A tryptophan on one of its strands marked the face of a Brevibacillus NUDIX hydrolase that a nanobody was modelled against. The effects of edits on binding were judged by a computer model's rating of the interface, so structures and outcomes alike were computed rather than measured.

The target sequence, possibly a single domain of the enzyme, was: MELLHVNVAYVLLYDPDADKVLMVQNEEHWSLPGGKREAGELLCDAAKREAMEETGLSVQVGQIVHVSEKVIGREFATFVTFMGEIVGGELGTTDSEIQASGKALPKQKS

The starting nanobody was: QVQLVESGGGLVQAGGSLRLSCAASGSTISSFITGWYRQAPGKQRELVAAIIPLGFIAYADSVKGRFTLSRDNAKNTVYLQMNSLKPEDTAVYYCNVYDGESYWGQGTQVTVSS

Predicted starting complex, target first:
């Protein structure tokens, strides 16, 4: 009955000049750059690594801005979103299983 | 478990407006990325608008300024107000929730006549 606990790190990359948020396409849906942390990895480092893998961008990771959780199949997942800032790299993907780069869209009041 | 029910589609003249609704059950939409996608015949499904849990709303460039996404947390419902509709907006519109798994509604047809 015990579920496997997993931690997922996302990074929110907002460009205030363009008023856009960077997103990545996973098959049929768009999400923030991110993914499961690996063994021995801090969540902030997972966010940086996933951003590079999914977008080709080097990011600085700041404070946590959102946390949520969900049971998905046999996993108890905790999702942690960091505020981030692009510090280098060029938009593209280095992960052959993830072929889309995100697009940044304007921020709107909820 | 998670169920999404879209409504509000229909036939409208260019320049007109429609409001789509997506009522969710089995997931708290304010905790996850929720939004609208559309698919025209022969084209890939594309993102129209999404709200991120922090409250940021992303819009496709083609709809920015014309479409407004909103969320009613008490009703666990997301809306898409579509103004200044163009024939290019003709598509089946799908509600999506991504909570680690991706859930889709059955879709609602929007047809914009010139």
């Amino acid at each position: 009955m015990e579920l496997l606990h997993v931690n997922v790190a996302y990074v929110l990359l907002y460009d205030p000049d363009a008023d856009k948020v960077l997103m990545v396409q996973n098959e049929e849906h768009w999400s923030l750059p991110g993914g499961k942390r690996e063994a021995g990895e801090l969540l902030c480092d997972a966010a940086k690594r996933e951003a590079m893998e999914e977008t080709g961008l080097s990011v600085q990771v700041g404070q946590i801005v959102h946390v949520s959780e969900k049971v998905i199949g046999r996993e108890f997942a905790t999702f942690v979103t960091f505020m981030g800032e692009i510090v280098g790299g060029e938009l593209g993907t280095t992960d052959s299983e993830i072929q889309a780069s995100g697009k940044a869209l304007p921020k709107q009041k909820s | 478990q998670v169920q999404l029910v879209e409504s509000g589609g229909g036939l409208v003249q260019a320049g007109g407006s429609l409001r789509l609704s997506c009522a969710a059950s089995g997931s708290t939409i304010s905790s996850f990325i929720t939004g609208w996608y559309r698919q025209a015949p022969g084209k890939q499904r594309e993102l129209v608008a999404a709200i991120i849990p922090l409250g940021f709303i992303a819009y496709a460039d083609s709809v920015k300024g014309r479409f407004t996404l909103s969320r009613d947390n008490a009703k666990n419902t997301v809306y898409l107000q579509m103004n200044s509709l163009k024939p290019e907006d003709t598509a089946v519109y799908y509600c999506n929730v991504y909570d680690g798994e991706s859930y889709w509604g059955q879709g609602t047809q929007v047809t914009v006549s010139s």

Numbering ran sequentially along each chain and followed no antibody scheme. The tryptophan, target Trp30, lay against binder framework residues Tyr37 and Leu47. From CDR2, Phe56 met a nonpolar patch formed by target Leu12, Tyr14 and Val21, while Asp99 in CDR3 paired with target Lys70. A script chose the edits, all in the binder, and each variant was compared with the current lead, initially the starting design.

The first variant combined Tyr59Phe and Asp99Gly, and predicted binding was essentially unchanged. In CDR2, Tyr59 had made no steady contact, whereas Phe59 formed a backbone hydrogen bond with target Ser101. Glycine gave up the salt bridge to target Lys70, and binder Tyr103 settled against that lysine. Either the bridge mattered little or the gains offset its loss. The starting design remained the current lead.

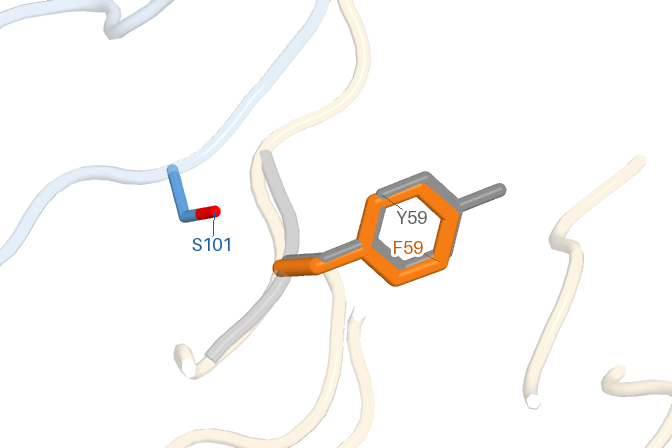
Tyr59Phe near target Ser101, with the old binder laid onto the new pose; the old side chain is gray, the new one orange and the target's residues blue. These views use one predicted model apiece and draw its polar contacts as dashes; only those that persist from model to model count as bonds in the text.

Ile52Leu with Tyr59Thr was predicted to be harmless, but no advance, and was not kept. Ile52 in CDR2 had only grazed target Val21 and Leu32; leucine, which branches farther from the backbone, nestled against Val21 and Met23. Thr59 made only faint contact. Binder Ser31 gained a backbone hydrogen bond to target His66, but framework Arg45 lost its salt bridge to target Glu28.

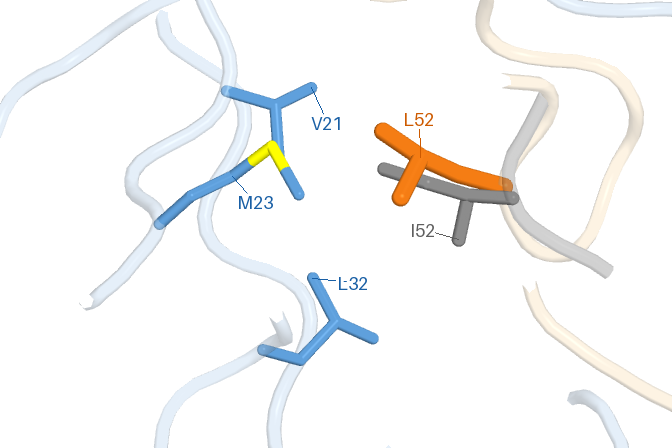
Ile52Leu with target Val21, Met23 and Leu32.

Asp99Asn alone left predicted binding about where it had been. The amide still rested against target Lys70 but lacked the charge for a salt bridge, suggesting that this ion pair contributed little, as is common where water competes for both partners. Asp99 stayed.

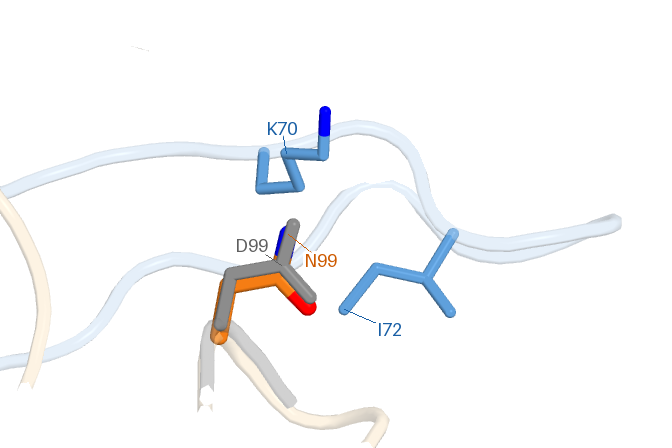
Asp99Asn with target Lys70 and Ile72.

The variant carrying Ile52Tyr and Tyr98Thr was a far poorer predicted binder, and the model could not place it reliably. Tyrosine may have been too bulky for the space beside target Val21 and Leu32, and threonine removed a CDR3 ring that had lain against target His29 and Ser31. Without a trustworthy complex, neither explanation could be checked.

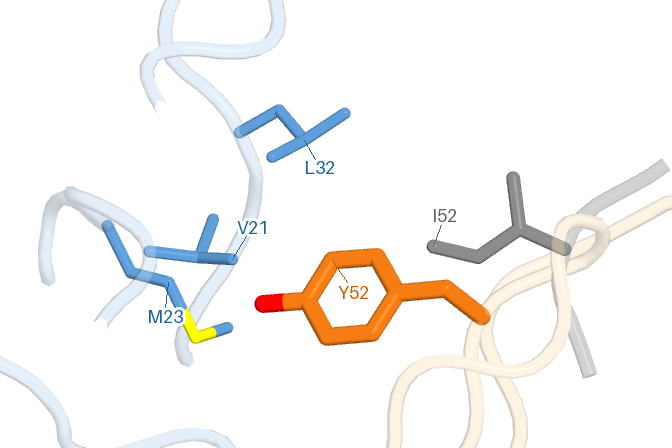
Ile52Tyr with target Val21, Met23 and Leu32.

Ile51Lys, Ile57Pro, Tyr59Phe and Asp99Asn together reduced predicted binding greatly. Again no dependable pose emerged. The last two edits had been tolerated before, so suspicion fell on the two CDR2 isoleucines, although neither had made steady target contact. A lysine in a normally buried position, or a proline restricting the backbone, could have disturbed the loop's shape.

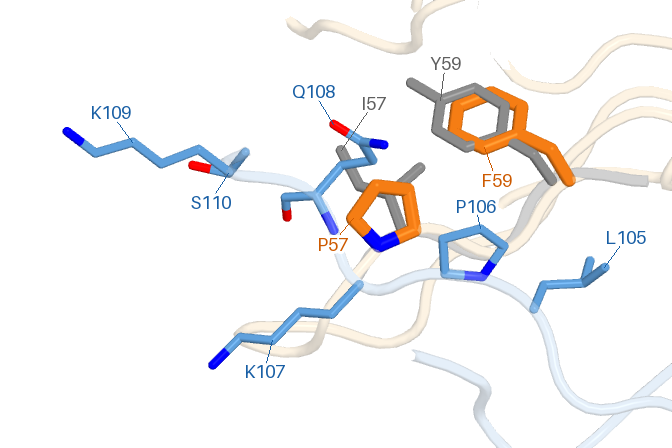
Ile57Pro and Tyr59Phe beside target Leu105 to Ser110, with the variant laid onto the earlier pose.

Pairing Ile52Leu with Gly55Asp gave a better predicted binder. Leu52 again exchanged isoleucine's glancing contacts for close ones with target Val21 and Met23. Asp55 brushed target Lys103 and Leu105, where glycine had held nothing. The bond from binder Ser31 to target His66 reappeared, binder Pro53 met target Leu32, and framework Lys64 formed a salt bridge with target Asp19. Leu52 had brought no net gain beside Thr59, so the credit belonged to the pair. Both edits passed into the current lead.

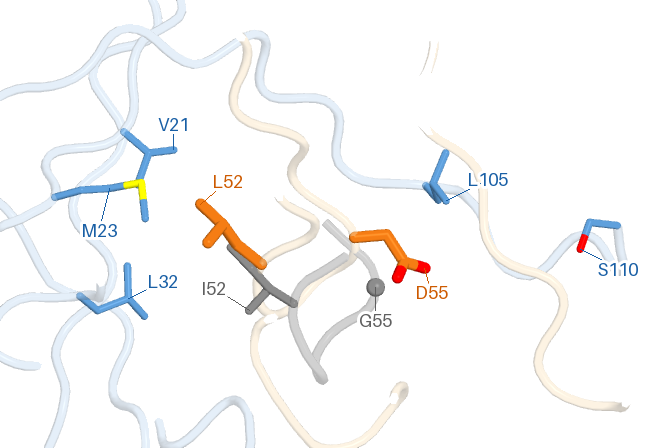
Ile52Leu and Gly55Asp with target Val21, Met23, Leu32 and Leu105.

Asp55Ser and Phe56Ser were jointly predicted to be harmful and were dropped. Neither serine held a steady contact. Asp55 had offered little to lose, but Phe56 had covered target Leu12, Tyr14 and Val21, so exposure of that nonpolar patch was the likelier cause. A new salt bridge from binder Asp61 to target Lys20 did not make up the difference.

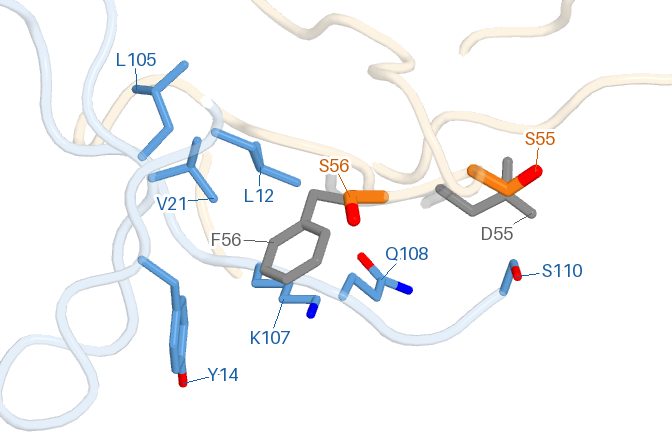
Phe56Ser and Asp55Ser with target Leu12, Tyr14, Val21 and Leu105.

With Leu52Gln and Tyr98Lys, the design was markedly inferior by the score. Gln52 left target Val21 and Met23 for Leu32, its polar amide presumably ill suited to that greasy surface. Lys98 hydrogen-bonded to target His29 but lost the tyrosine's contact with target Ser31. The current lead's recent gains at target His66 and Asp19 also vanished.

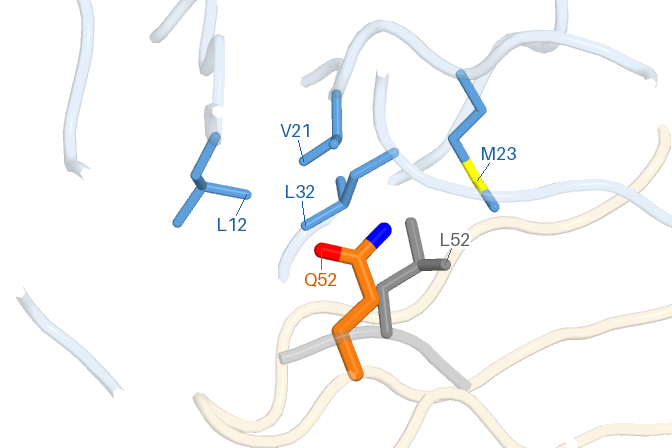
Leu52Gln with target Leu12, Val21, Met23 and Leu32.

The single edit Ala58Val improved predicted binding. Alanine in CDR2 had scarcely reached target Met23, Ala100 and Ser101. Valine fitted against target Val21, Met23 and Gly102, and its backbone hydrogen-bonded to that of target Lys103. Two extra methyl groups apparently filled a gap on the surface already used by binder Leu52. Farther away, binder Tyr98 bonded to target Tyr10, and binder Glu101 paired with target Lys70. Val58 joined the current lead.

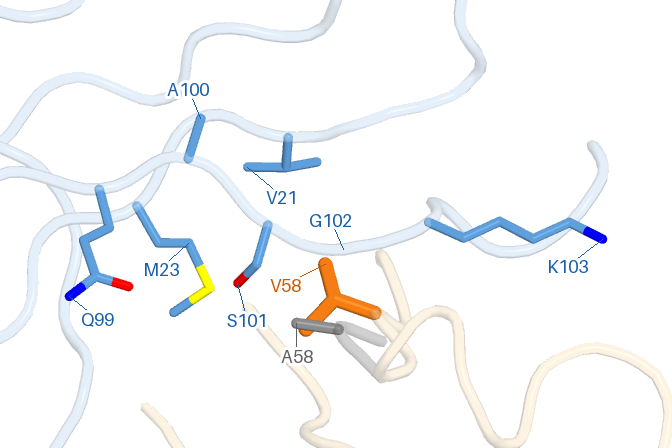
Ala58Val with target Val21, Met23 and Gln99 to Lys103.

Pro53Gly with Leu54Asn made a poorer predicted binder. Pro53 had lain against target Leu32 and His66, whereas glycine offered only a backbone hydrogen bond to His66. Asn54 stayed beside target Val65, as leucine had. The pose shifted and binder Leu52 came away from target Val21 and Met23, perhaps because the loop had lost proline's rigidity. The edits were discarded.

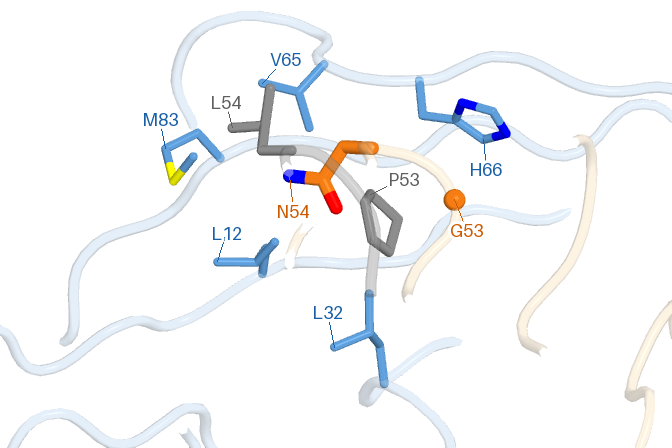
Leu54Asn and Pro53Gly with target Leu32, Val65 and His66.

Leu54Phe, on its own, reduced predicted binding. The ring traded target Val65 for Leu12, His66 and Thr81, but the nanobody moved, breaking the bond from its Ser31 to His66 and pulling its Leu52 off target Val21 and Met23. The larger side chain seemed to win its own contacts at its neighbours' expense, and it was not retained.

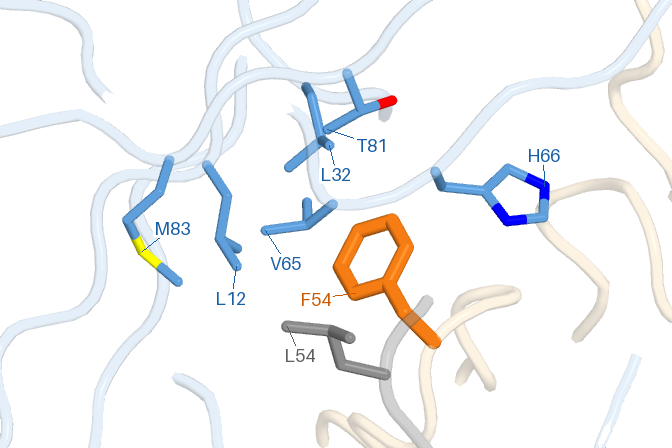
Leu54Phe with target Leu12, Val65, His66 and Thr81.

When Ile33Thr, Pro53Ser, Ile57Asp and Tyr98Gly were combined, predicted binding fell steeply. Thr33 in CDR1 lost target Ser31, and Ser53 kept only a trace of the contact with target His66. Asp57 lacked isoleucine's backbone hydrogen bond to target Ala104, while Gly98 reached neither target Tyr10 nor His29. In the shifted pose binder Leu52 again left its patch. With so much nonpolar surface removed at once, no single edit could be blamed.

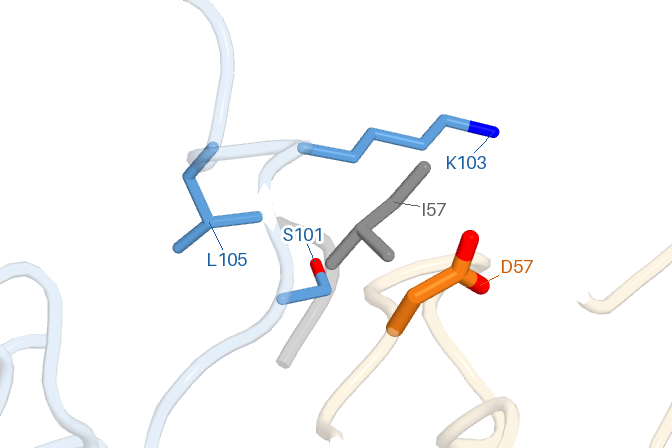
Ile57Asp with target Ser101, Lys103 and Leu105.

The set Pro53Gln, Phe56Leu, Tyr98Thr and Tyr103Glu was predicted to be very harmful. Gln53 kept target His66 but lost Leu32. Leu56 touched target Val21 and Lys107, no longer reaching Leu12 or Tyr14. Thr98 held target His29 without the bond to Tyr10, and Glu103, despite its complementary charge, made no steady contact where tyrosine had bonded to target Lys70. The pose shifted, and the current lead stood.

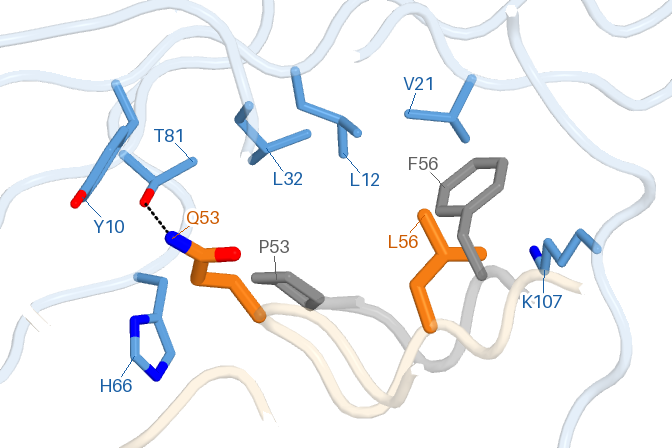
Phe56Leu and Pro53Gln with target Leu12, Val21, Leu32, His66 and Lys107.

Ser30Asn, Leu54Gly, Tyr98Asp and Ser102Asn produced a variant that was superior by the score. Binder Ser102 in CDR3 had only skimmed target His29, but the longer asparagine lay against it and formed a hydrogen bond. The other positions gave contacts up: Asn30 lost a faint touch on target His66, Gly54 hardly reached target Val65, and Asp98 lost the bond to target Tyr10 and most contact with His29. Binder Pro53 gained target Thr81, while binder Phe56 lost Val21. The new bond, or extra room in CDR2, might have explained the gain, but no edit was isolated. All four entered the current lead.

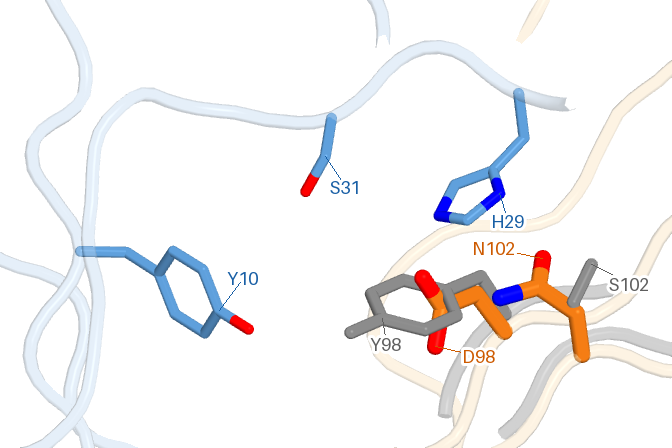
Tyr98Asp and Ser102Asn with target Tyr10, His29 and Ser31.

A variant with Asn30His, Ile33His, Val58Phe and Gly100Leu proved a much poorer predicted binder. His30 stayed clear of the target, yet His33 added target Tyr10 and Leu32 to isoleucine's contact with Ser31, and Leu100 spread across target Ile72, Phe79 and nearby residues, well beyond glycine's reach. Phe58, however, abandoned target Val21 and Leu105 for Ser101 and Gly102. As the pose moved, binder Leu52 lost Val21 too. The added bulk probably displaced the established fit.

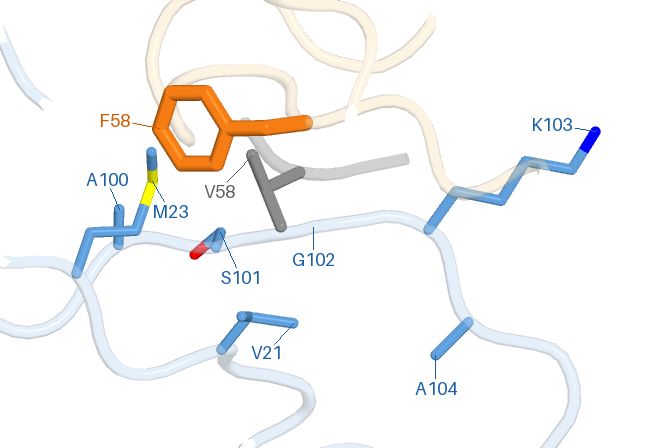
Val58Phe with target Val21, Met23 and Ala100 to Ala104.

Ile33Phe was predicted to be harmless. The ring met target Met23 in place of Ser31, and the pose adjusted: binder Phe32 and Pro53 left target Leu32, while Phe32 gained target Phe79 and binder Asn30 bonded to target Ser68. These exchanges apparently balanced, and Ile33 remained.

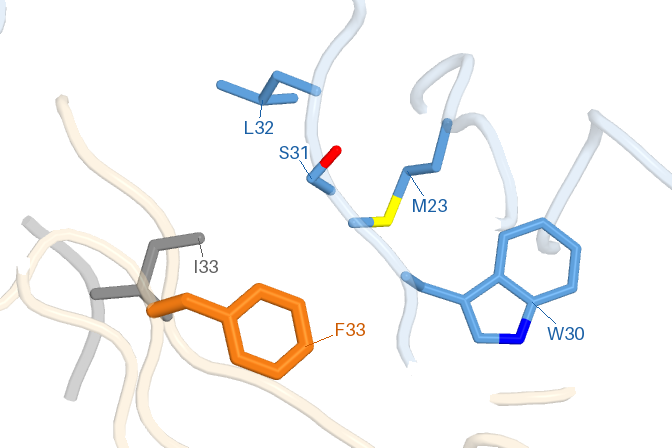
Ile33Phe with target Met23, Trp30, Ser31 and Leu32.

Leu52Phe, Asp55Tyr, Phe56Glu and Glu101Trp left predicted binding sharply reduced. Phe52 kept target Met23 but swapped Val21 for Leu32, and Tyr55, like the aspartate, held no steady contact. Glu56 merely grazed target Lys107, deserting Leu12, Tyr14 and Met83, a nonpolar setting where a carboxylate would be costly to bury. Trp101 kept target Ile72 but forfeited the salt bridge to Lys70. The pose shifted, and none of the edits was kept.

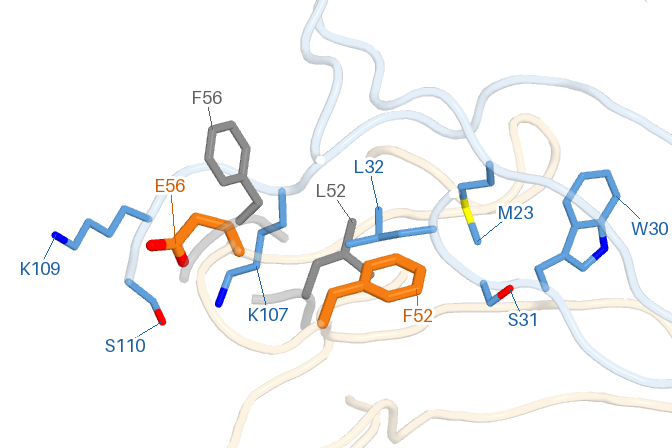
Phe56Glu and Leu52Phe with target Met23, Leu32 and Lys107.

After Phe56Met, predicted binding was about the same. Methionine preserved the contacts with target Leu12 and Tyr14 and took up Val21 in place of Met83 and Lys107, although binder Leu52 lost target Met23. A long, flexible nonpolar chain could evidently stand in for the ring. The current lead retained Phe56.

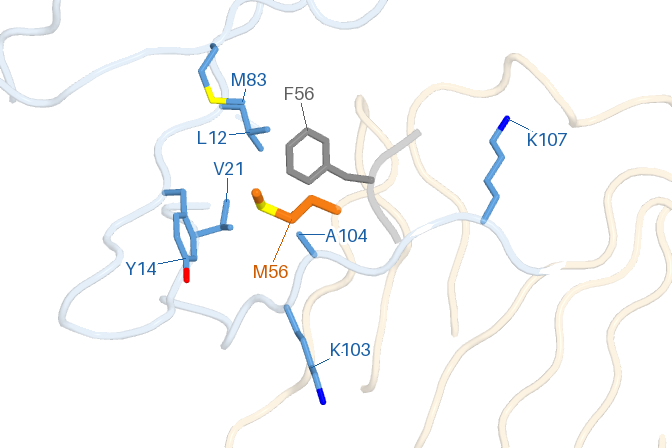
Phe56Met with target Leu12, Tyr14, Val21, Met83 and Lys107.

Leu52Phe, Phe56Ala, Ile57Thr and Asn102Asp yielded a design far inferior by the score. Phe52 added target Leu32 to Val21 and Met23, but binder Phe32 and Pro53 lost Leu32 as the pose shifted, suggesting crowding. Ala56 was too short to reach target Leu12 and Tyr14. Thr57, like isoleucine, made only light contact, and Asp102 stayed against target His29 without asparagine's hydrogen bond. The current lead was unaltered.

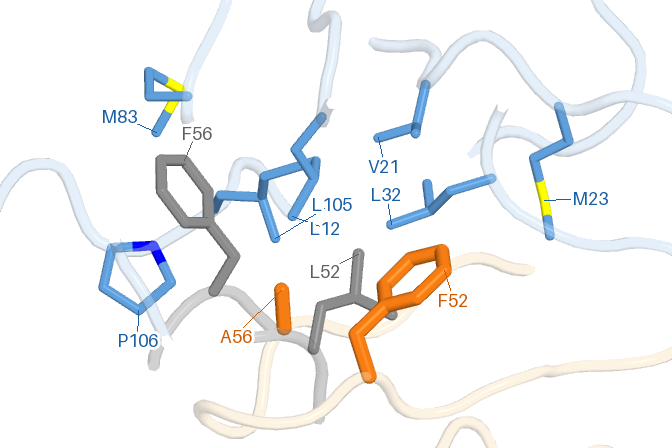
Leu52Phe and Phe56Ala with target Leu12, Val21, Met23, Leu32 and Met83.

The best design overall carried Ser30Asn, Ile52Leu, Leu54Gly, Gly55Asp, Ala58Val, Tyr98Asp and Ser102Asn. It was a far better predicted binder than the start, with a confidently modelled interface.

Its sequence was: QVQLVESGGGLVQAGGSLRLSCAASGSTINSFITGWYRQAPGKQRELVAAILPGDFIVYADSVKGRFTLSRDNAKNTVYLQMNSLKPEDTAVYYCNVDDGENYWGQGTQVTVSS

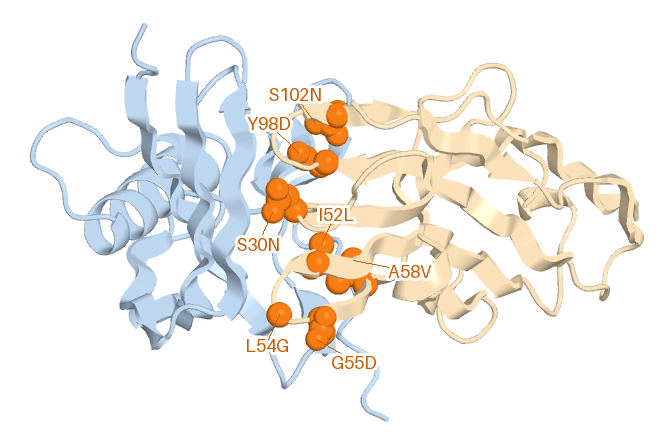
The whole final complex, with the target pale blue, the binder pale orange and the side chains that differ from the start as orange spheres.

The predictions favored, above all, closely fitted nonpolar side chains in CDR2. Leucine at binder position 52 and valine at 58 suited the surface around target Val21 and Met23. Position 56 called for phenylalanine or methionine, able to reach target Leu12 and Tyr14, and Pro53 sat against target Leu32, His66 and Thr81. Binder Phe32 covered target Tyr10 and Leu32, while framework Tyr37 and Leu47 held target Trp30, though these three were never varied.

Polar groups completed the modelled interface. Binder Asn102 bonded to target His29; binder Asp99, Glu101 and Tyr103 surrounded target Lys70; and binder Asp61 and Lys64 paired with target Lys20 and Asp19. The charge at position 99 had appeared dispensable in the starting design, and neither position 54 nor 98 needed a large side chain in the final one.

The predictions argued against phenylalanine at 54 and, on the weaker evidence of combined edits, against aromatic rings at 52 or 58, glutamine at 52, replacement of Pro53, and short or polar residues at 56. Extra contacts were not worth seeking if they pulled CDR2 away from the target's nonpolar strands.